Engineer: The target is small nuclear ribonucleoprotein E, with this sequence: MAYRGQGQKVQNVMVQPINLIFRYLQNRSRIQVWLYEQVNMRIEGCIISFDEYMNLVLDDAEEIHSKTKSRKQLGRIMLNGDNITLLQSVSN

The starting binder is a nanobody, numbered sequentially rather than by an antibody scheme: QVQLVESGGGLVQAGGSLRLSCAASGRTSIVNVVGWFRRAPGKEREFVATILLSSGIGFYTDSVKGRFTISRDHAKNTVSLQMNSLRPEDTAVYYCAASVRYTVSPSEGHYDYWGQGTRVTVSA

Modelled complex:
């Protein structure tokens, strides 16, 4: 069934072009990352590398709980591009 | 280990073109990303362009977009940087760098192997 477990996969808020990801990396922009089927938290960090599948390596990463706004330090992590629904610069 | 040798540098007038080549030898099968950096006199080395060898997708610093093109050759051991519409501020020693990682980055620390550089001089 195409609808199992997908939440808003078809309605992803934004699919970022790969050149925009590279611009975030060059500018050392801190970004927020929303994950597929994760409404209670998001990841924030600085992109330090990525591949053509939008797998991202983030440095100084934090997990941000949506309700309490609490933050958990994650250090350096890799996010699977298949799980990303939206990338957004923190500083606008 | 991987050895990188740059070639194609020289003297050119502003508005001209040069094509740099980076030849890799040794354990080249472990190389997944190749980049170009440059060092102008009195400056720190800066990122110019990088390419994912698997896909051929290239990325560029803003000051060279539209003028420089990074590409891989069929031999898989050679990466080229076509430099068009050259300006005096492009004068630098250009370095080829290779990474065993599967991701791209403009950071020097991302790259594991470095060439000795080729000099490019652009006269006004």
């Amino acid at each position: 069934m195409a609808y199992r477990g997908q939440g808003q996969k078809v309605q992803n808020v934004m699919v970022q072009p790969i050149n925009l990801i590279f611009r975030y990396l060059q500018n050392r922009s801190r970004i927020q990352v929303w994950l597929y089927e994760q409404v209670n938290m998001r990841i924030e960090g600085c992109i330090i590398s990525f591949d053509e599948y939008m797998n991202l390596v983030l440095d100084d990463a934090e997990e941000i709980h949506s309700k309490t706004k609490s933050r958990k330090q994650l250090g350096r992590i890799m996010l699977n591009g298949d799980n990303i629904t939206l990338l957004q610069s923190v500083s606008n | 280990q991987v050895q990188l040798v740059e070639s194609g540098g020289g003297l050119v007038q502003a508005g001209g073109s040069l094509r740099l080549s980076c030849a890799a030898s040794g354990r080249t099968s472990i190389v997944n990303v190749v980049g170009w950096f440059r060092r102008a006199p009195g400056k720190e080395r800066e990122f110019v362009a990088t390419i994912l060898l698997s896909s051929g997708i290239g990325f560029y610093t803003d000051s060279v977009k539209g003028r420089f093109t990074i590409s891989r050759d069929h031999a898989k051991n050679t990466v080229s940087l076509q430099m068009n519409s050259l300006r005096p501020e492009d004068t630098a020693v250009y370095y080829c760098a290779a990474s065993v990682r599967y991701t791209v980055s403009p950071s020097e620390g991302h790259y594991d192997y470095w060439g000795q550089g080729t000099r490019v001089t652009v006269s006004a």

How does it sit?

Analyst: In the binder's CDR3, Thr103, Val104 and Ser105 follow the target strand from Ile48 to Asp51, while Pro106 meets the target helix at Phe22 and Leu25. From CDR2, Leu52 and Ser54 reach target Glu52, and Phe59 lies against target Ile18, Phe22 and Phe50. Framework Phe47 also meets Phe22, and framework Asp62 forms a salt bridge with target Arg23, which has the binder's like-charged Lys65 nearby. All structures and binding outcomes here are computed predictions, not measurements.

Engineer: What does H110S do in CDR3?

Analyst: It gives a predicted loss. His110 only grazes target Ser49, yet with serine the binder cannot be placed reliably. So faint a contact does not explain the result.

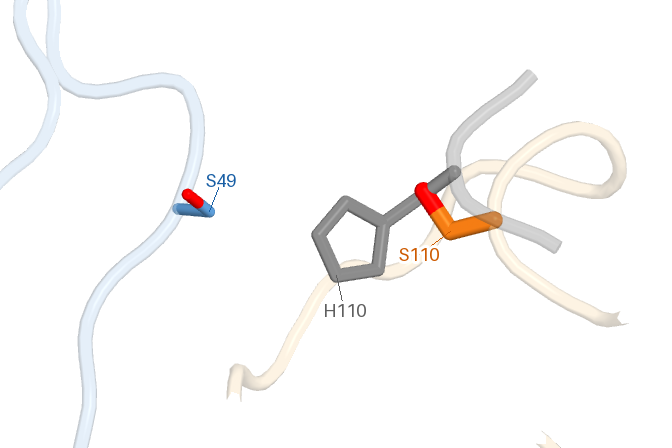
H110S near target Ser49, with the old side chain gray, the new one orange and target residues blue. Here and below, any dashes link polar atoms that lie close in one sampled model; the text counts only contacts that most of the models share.

Engineer: And V104L, in the same loop?

Analyst: That swap is expected to hurt. Val104 rests against target Phe50, and their backbones share a hydrogen bond. Leucine leaves the pose uncertain. Valine's compact, beta-branched shape favors an extended backbone, which may suit this pairing.

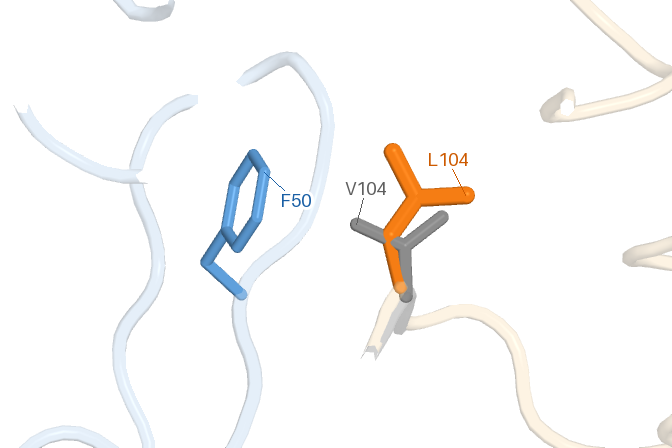
V104L beside target Phe50.

Engineer: How about S54H+P106K, across CDR2 and CDR3?

Analyst: Together they bring a predicted loss. Ser54 originally hydrogen-bonds to target Glu52, and Pro106 covers target Phe22 and Leu25. No dependable pose emerges for the variant. Histidine might disrupt the polar contact, or lysine's charge might suit the hydrophobic patch poorly, but their effects are not separated.

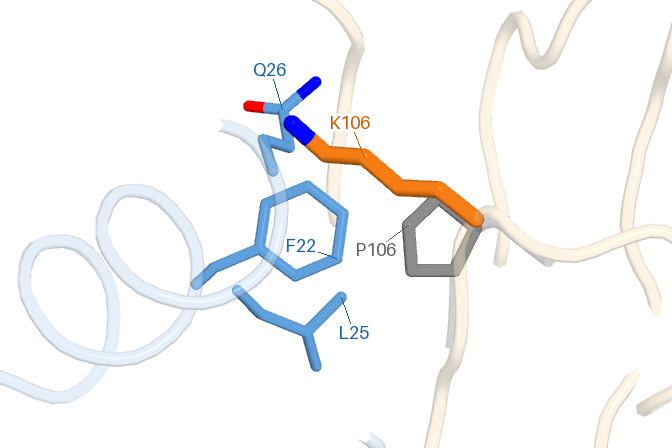
P106K laid onto the earlier design's pose, with target Phe22, Leu25 and Gln26.

Engineer: What comes of V104M+H110N?

Analyst: This pair is expected to hurt. It replaces the valine paired with target Phe50 and the histidine skimming target Ser49, and the new contacts are uncertain. Both positions also suffer under the earlier single swaps, so either could be responsible.

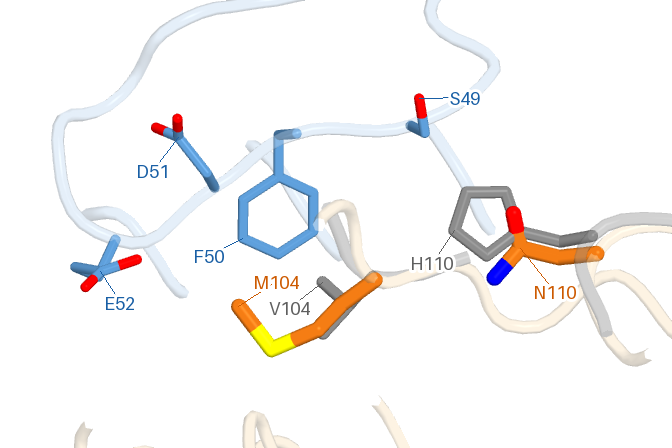
V104M+H110N with target Ser49, Phe50, Asp51 and Glu52.

Engineer: What about S105F?

Analyst: The result is a predicted loss. Ser105 hydrogen-bonds to the backbone of target Ile48, whereas the variant has no well-defined placement. Phenylalanine lacks a hydroxyl and is probably too bulky so close to the strand.

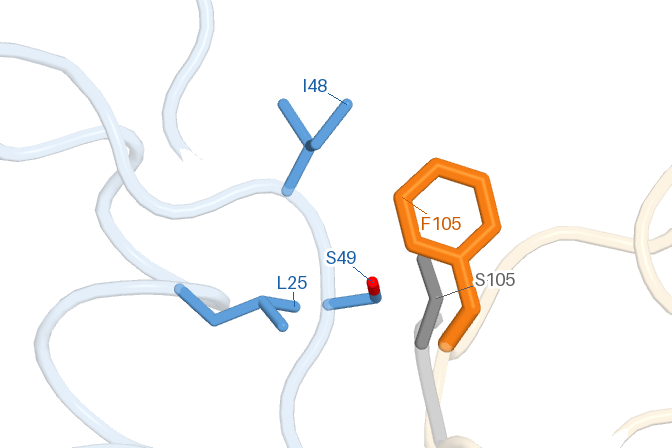
S105F with target Leu25, Ile48 and Ser49.

Engineer: How does V104L+P106Q fare?

Analyst: It is expected to hurt. Valine's contact with target Phe50 and proline's with target Phe22 and Leu25 give way to an unresolved arrangement. V104L is unfavorable alone, so this says little about glutamine itself.

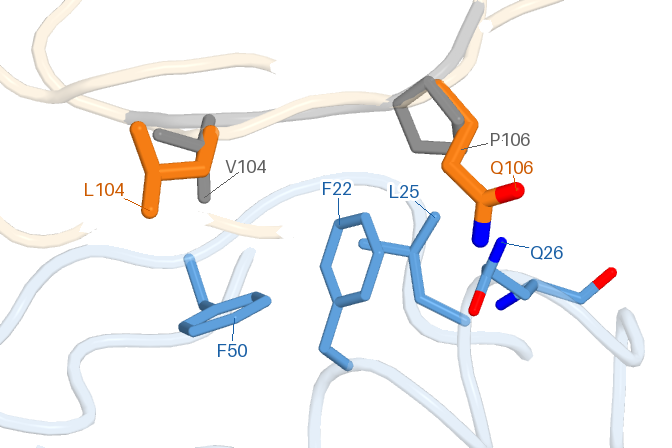
V104L+P106Q laid onto the earlier design's pose, with target Phe22, Leu25, Gln26 and Phe50.

Engineer: And T103Q?

Analyst: Predicted binding is about the same. Like threonine, Gln103 hydrogen-bonds to target Ser49 and lies along Ser49, Phe50 and Asp51. It adds a hydrogen bond to the backbone of target Asn55, perhaps offset by the cost of ordering a longer side chain. The starting sequence remains the best design so far.

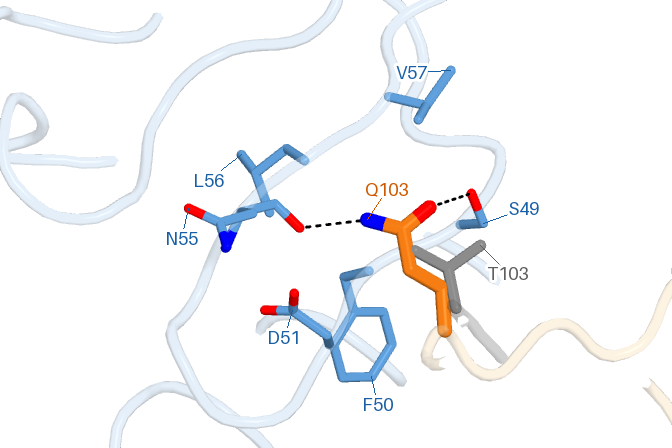
T103Q with target Ser49, Phe50, Asp51, Asn55, Leu56 and Val57.

Engineer: What happens with S55T, in CDR2?

Analyst: A predicted loss follows. Ser55 only brushes target Glu52, and with threonine the binding geometry is unclear. The added methyl might disturb the loop, but the contacts offer no firm explanation.

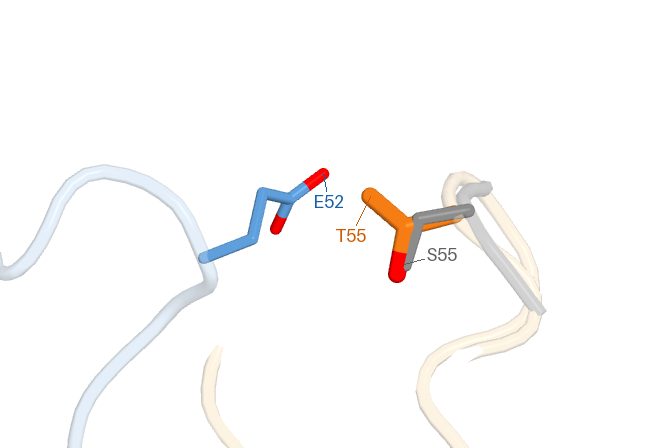
S55T laid onto the earlier design's pose, with target Glu52.

Engineer: And L52F, in that loop too?

Analyst: It gives a large predicted gain. The binder's Leu52 reaches only target Glu52, whereas Phe52 spreads across target Phe50, Asp51 and Glu52. The broad ring plausibly covers this end of the strand better, bringing a nonpolar face to Phe50. This variant becomes the best design so far, and L52F is carried forward.

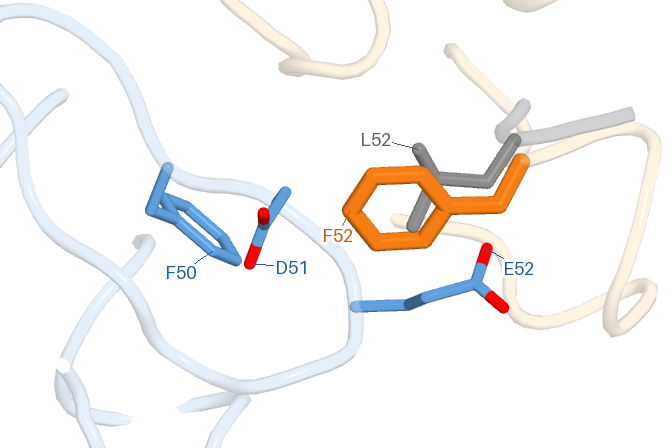
L52F with target Phe50, Asp51 and Glu52.

Engineer: On that background, what does Y102S+P106I do in CDR3?

Analyst: The pair is expected to help. Ser102, like the tyrosine, has only glancing contact with target Phe50 and Asp51. Pro106 in this background meets just target Leu25, while Ile106 lies against Phe22, Leu25 and Gln26. Elsewhere, the binder's Thr103 loses its hydrogen bond to target Ser49. Fuller hydrophobic coverage of the helix is a plausible reason, although neither swap is isolated. Both join L52F in the best design so far.

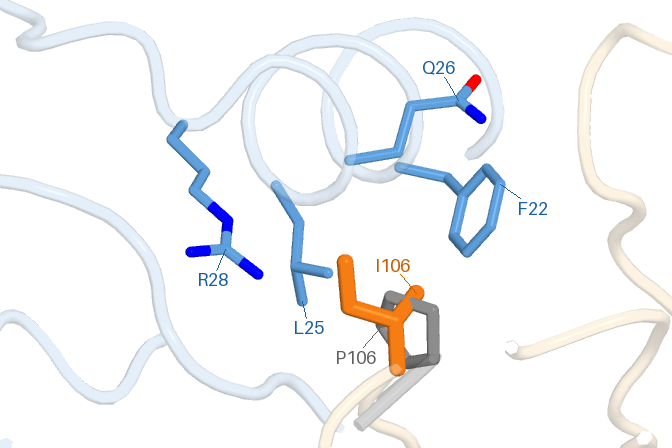
P106I with target Phe22, Leu25, Gln26 and Arg28.

Engineer: What does S102G do from there?

Analyst: The prediction hardly moves. Glycine keeps serine's marginal contact with target Phe50 and Asp51 and also skims target Glu52. The serine hydroxyl appears to contribute little.

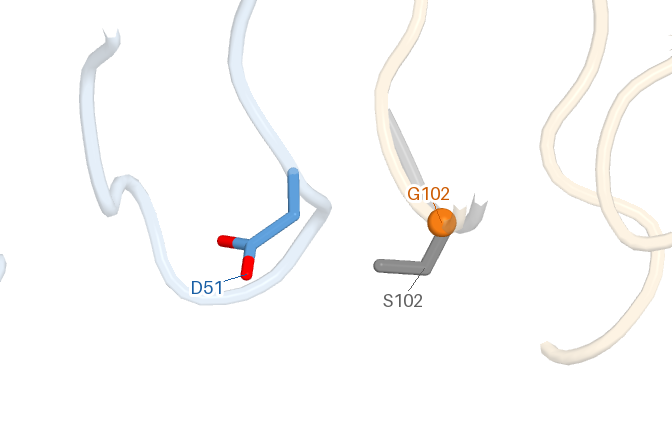
S102G near target Asp51.

Engineer: And S102L?

Analyst: No real change is expected. Leucine is larger and hydrophobic, yet it too only grazes target Phe50 and Asp51, suggesting that it finds no pocket to fill. Ser102 stays.

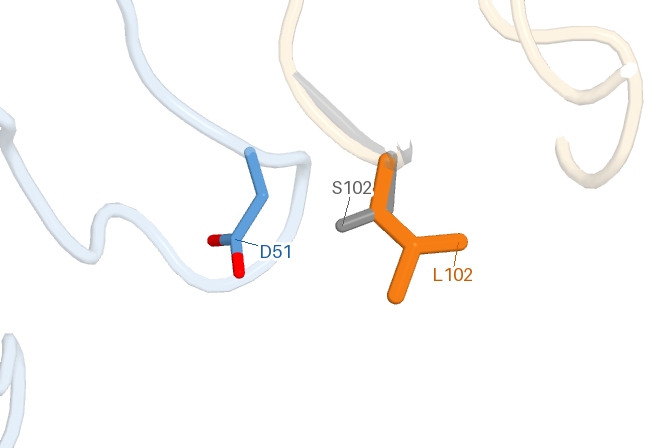
S102L near target Asp51.

Engineer: How does F52E compare?

Analyst: It brings a large predicted loss. The binder's new glutamate keeps contact with target Asp51 and Glu52 but gives up Phe50. It hydrogen-bonds to the backbone of target Glu52 while sitting close to that residue's negative charge. The binder's Ser55 settles against target Glu52, and its Thr103 regains the bond to target Ser49 but slips off Asp51. Lost aromatic contact and charge repulsion probably outweigh the new hydrogen bonds.

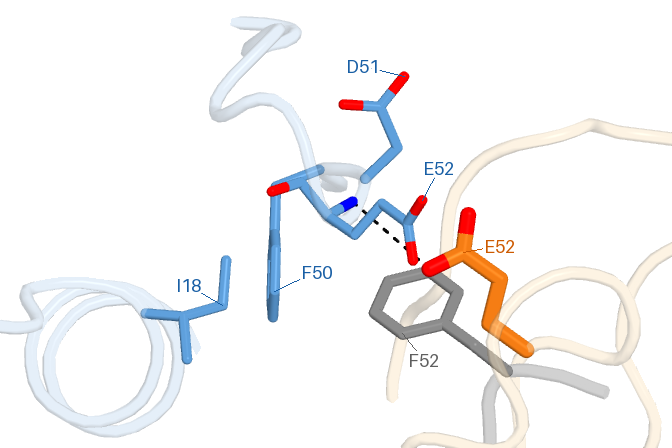
F52E with target Ile18, Phe50, Asp51 and Glu52.

Engineer: What about F59T+V104Y?

Analyst: That combination is expected to hurt badly. Phe59 spans the target's helix and strand through Ile18, Phe22 and Phe50, and Val104 pairs with the Phe50 backbone. The variant has no trustworthy placement. Threonine may leave a hydrophobic gap and tyrosine may crowd the strand, but the blame cannot be divided.

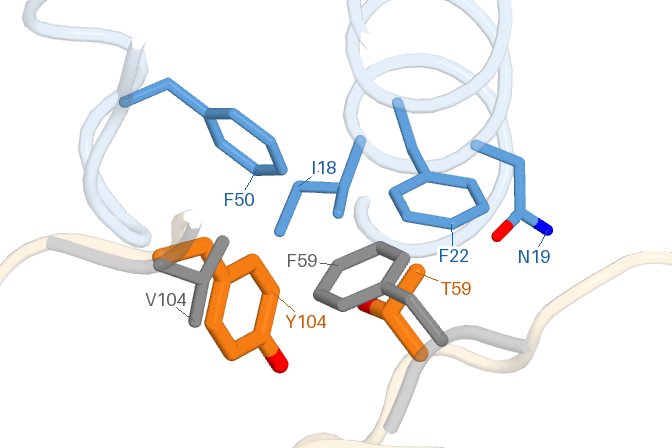
F59T+V104Y with target Ile18, Asn19, Phe22 and Phe50.

Engineer: And T103S+I106V?

Analyst: Predicted binding holds roughly level. Each swap trims a carbon: Ser103 keeps target Phe50 and Asp51 but drops Ser49, while Val106 keeps target Phe22 and Leu25 but drops Gln26. The binder's Thr61 gains a hydrogen bond to Gln26. The retained contacts may be the important ones, or the new bond may compensate. Neither swap is kept.

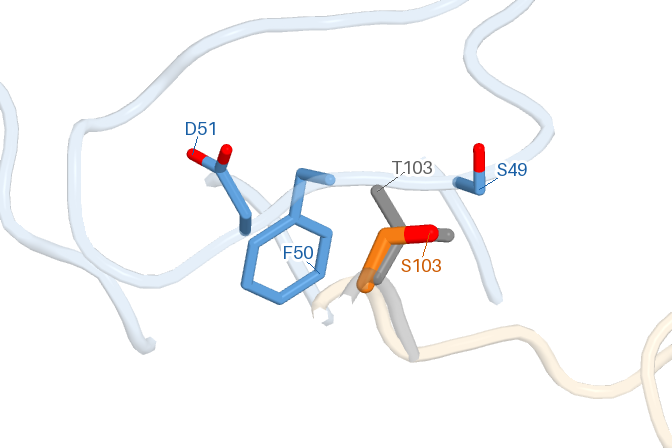
T103S with target Ser49, Phe50 and Asp51.

Engineer: What is the outcome for F52S?

Analyst: It is a predicted loss. Where the ring covers target Phe50, Asp51 and Glu52, serine scarcely reaches Glu52. The binder's Ser55 trades the hydrogen bond it now makes to target Glu52 for simple contact, and Thr103 recovers its bond to target Ser49. The drop is smaller than with glutamate, consistent with one cost for removing the ring and another for adding negative charge.

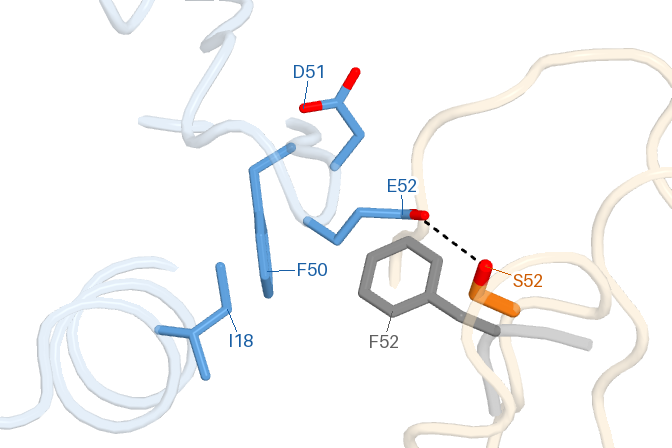
F52S with target Ile18, Phe50, Asp51 and Glu52.

Engineer: How about S54H+T103I?

Analyst: The predicted loss is large. His54 merely brushes target Glu52, where serine makes a hydrogen bond. Ile103 retains target Phe50 but loses Ser49 and Asp51, although the binder's Val104 gains contact with target Phe22. Both swaps remove a hydroxyl beside polar target residues, which may matter, but neither is seen alone.

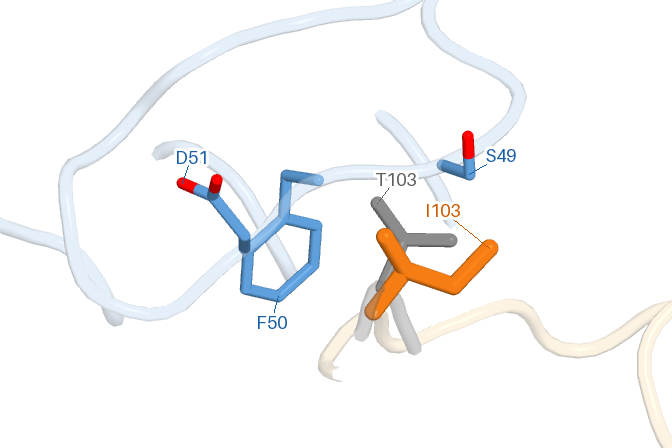
T103I with target Ser49, Phe50 and Asp51.

Engineer: What does V100T+S102R do?

Analyst: It is expected to make little difference. Binder position 100 has no lasting target contact as valine or threonine. Arg102 turns serine's faint touch into a salt bridge with target Asp51, but such a pair may gain little if it competes with water. The best design so far is unchanged.

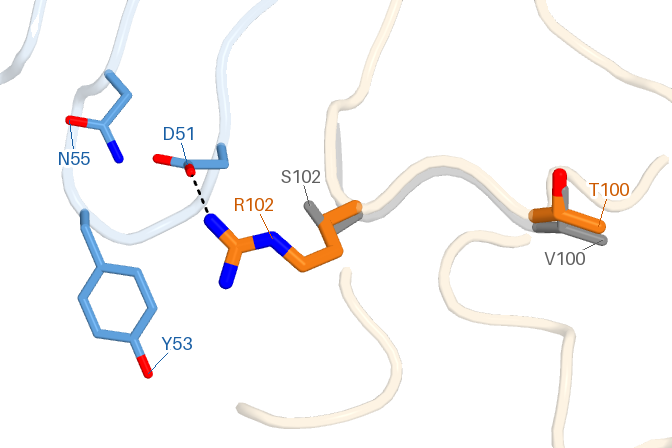
V100T+S102R with target Asp51, Tyr53 and Asn55.

Engineer: And F59W+V104I?

Analyst: These swaps are expected to hurt. Trp59 keeps phenylalanine's contacts with target Ile18, Phe22 and Phe50 and adds a hydrogen bond to Asn19. Ile104 preserves valine's contact and backbone bond with target Phe50 and also reaches Phe22. The contacts do not account for the loss, though extra bulk at either position might strain the fit.

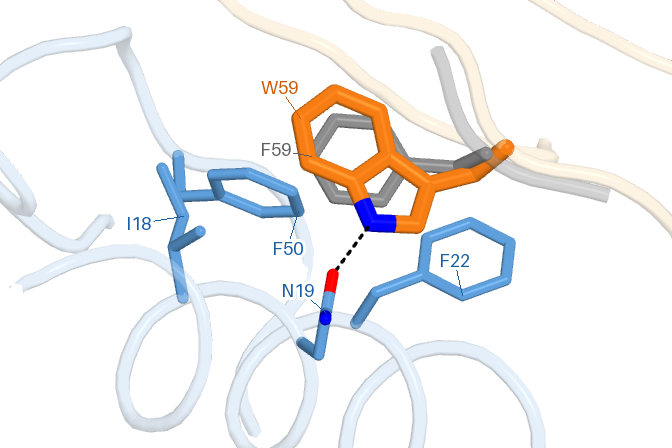
F59W with target Ile18, Asn19, Phe22 and Phe50.

Engineer: Which design comes out best overall?

Analyst: The one carrying L52F+Y102S+P106I, with a large predicted gain over the start and a confidently modeled interface. Its sequence is: QVQLVESGGGLVQAGGSLRLSCAASGRTSIVNVVGWFRRAPGKEREFVATIFLSSGIGFYTDSVKGRFTISRDHAKNTVSLQMNSLRPEDTAVYYCAASVRSTVSISEGHYDYWGQGTRVTVSA

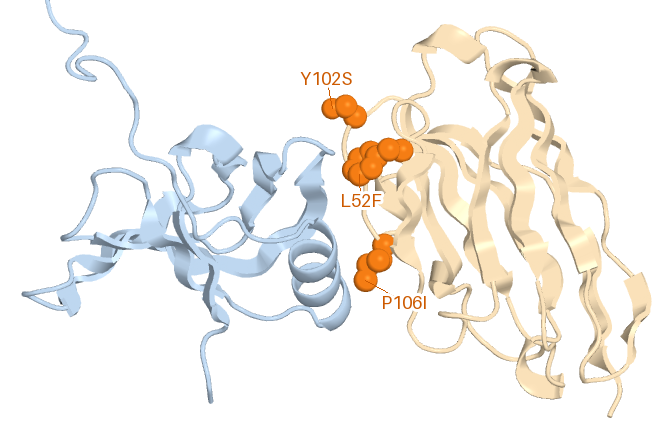
The whole final complex, with the target pale blue, the binder pale orange and side chains that differ from the start as orange spheres.

Engineer: So what does this target want from a binder?

Analyst: The predictions favor hydrophobic coverage of target Phe50 and the neighboring helix. The clearest preference is phenylalanine at binder position 52, spanning target Phe50 to Glu52. Binder Phe59 bridges strand and helix, while Phe47 and a branched hydrophobic residue at 106, isoleucine or perhaps valine, cover the helix around target Phe22.

Along the strand, they favor the binder's Val104 for backbone pairing with Phe50, Ser105 for its bond to Ile48, and a polar residue such as threonine at 103. Serines at binder positions 54 and 55 supply hydrogen bonds to target Glu52, while position 102 accepts very different side chains.

In the binder, they disfavor a small or acidic residue at 52, added bulk at 55, 104 or 105, and serine in place of His110. Histidine at 54, lysine or glutamine at 106 and replacements for Phe59 are also suspect, though only from paired swaps. An extra hydrogen bond or salt bridge does not by itself promise a predicted gain.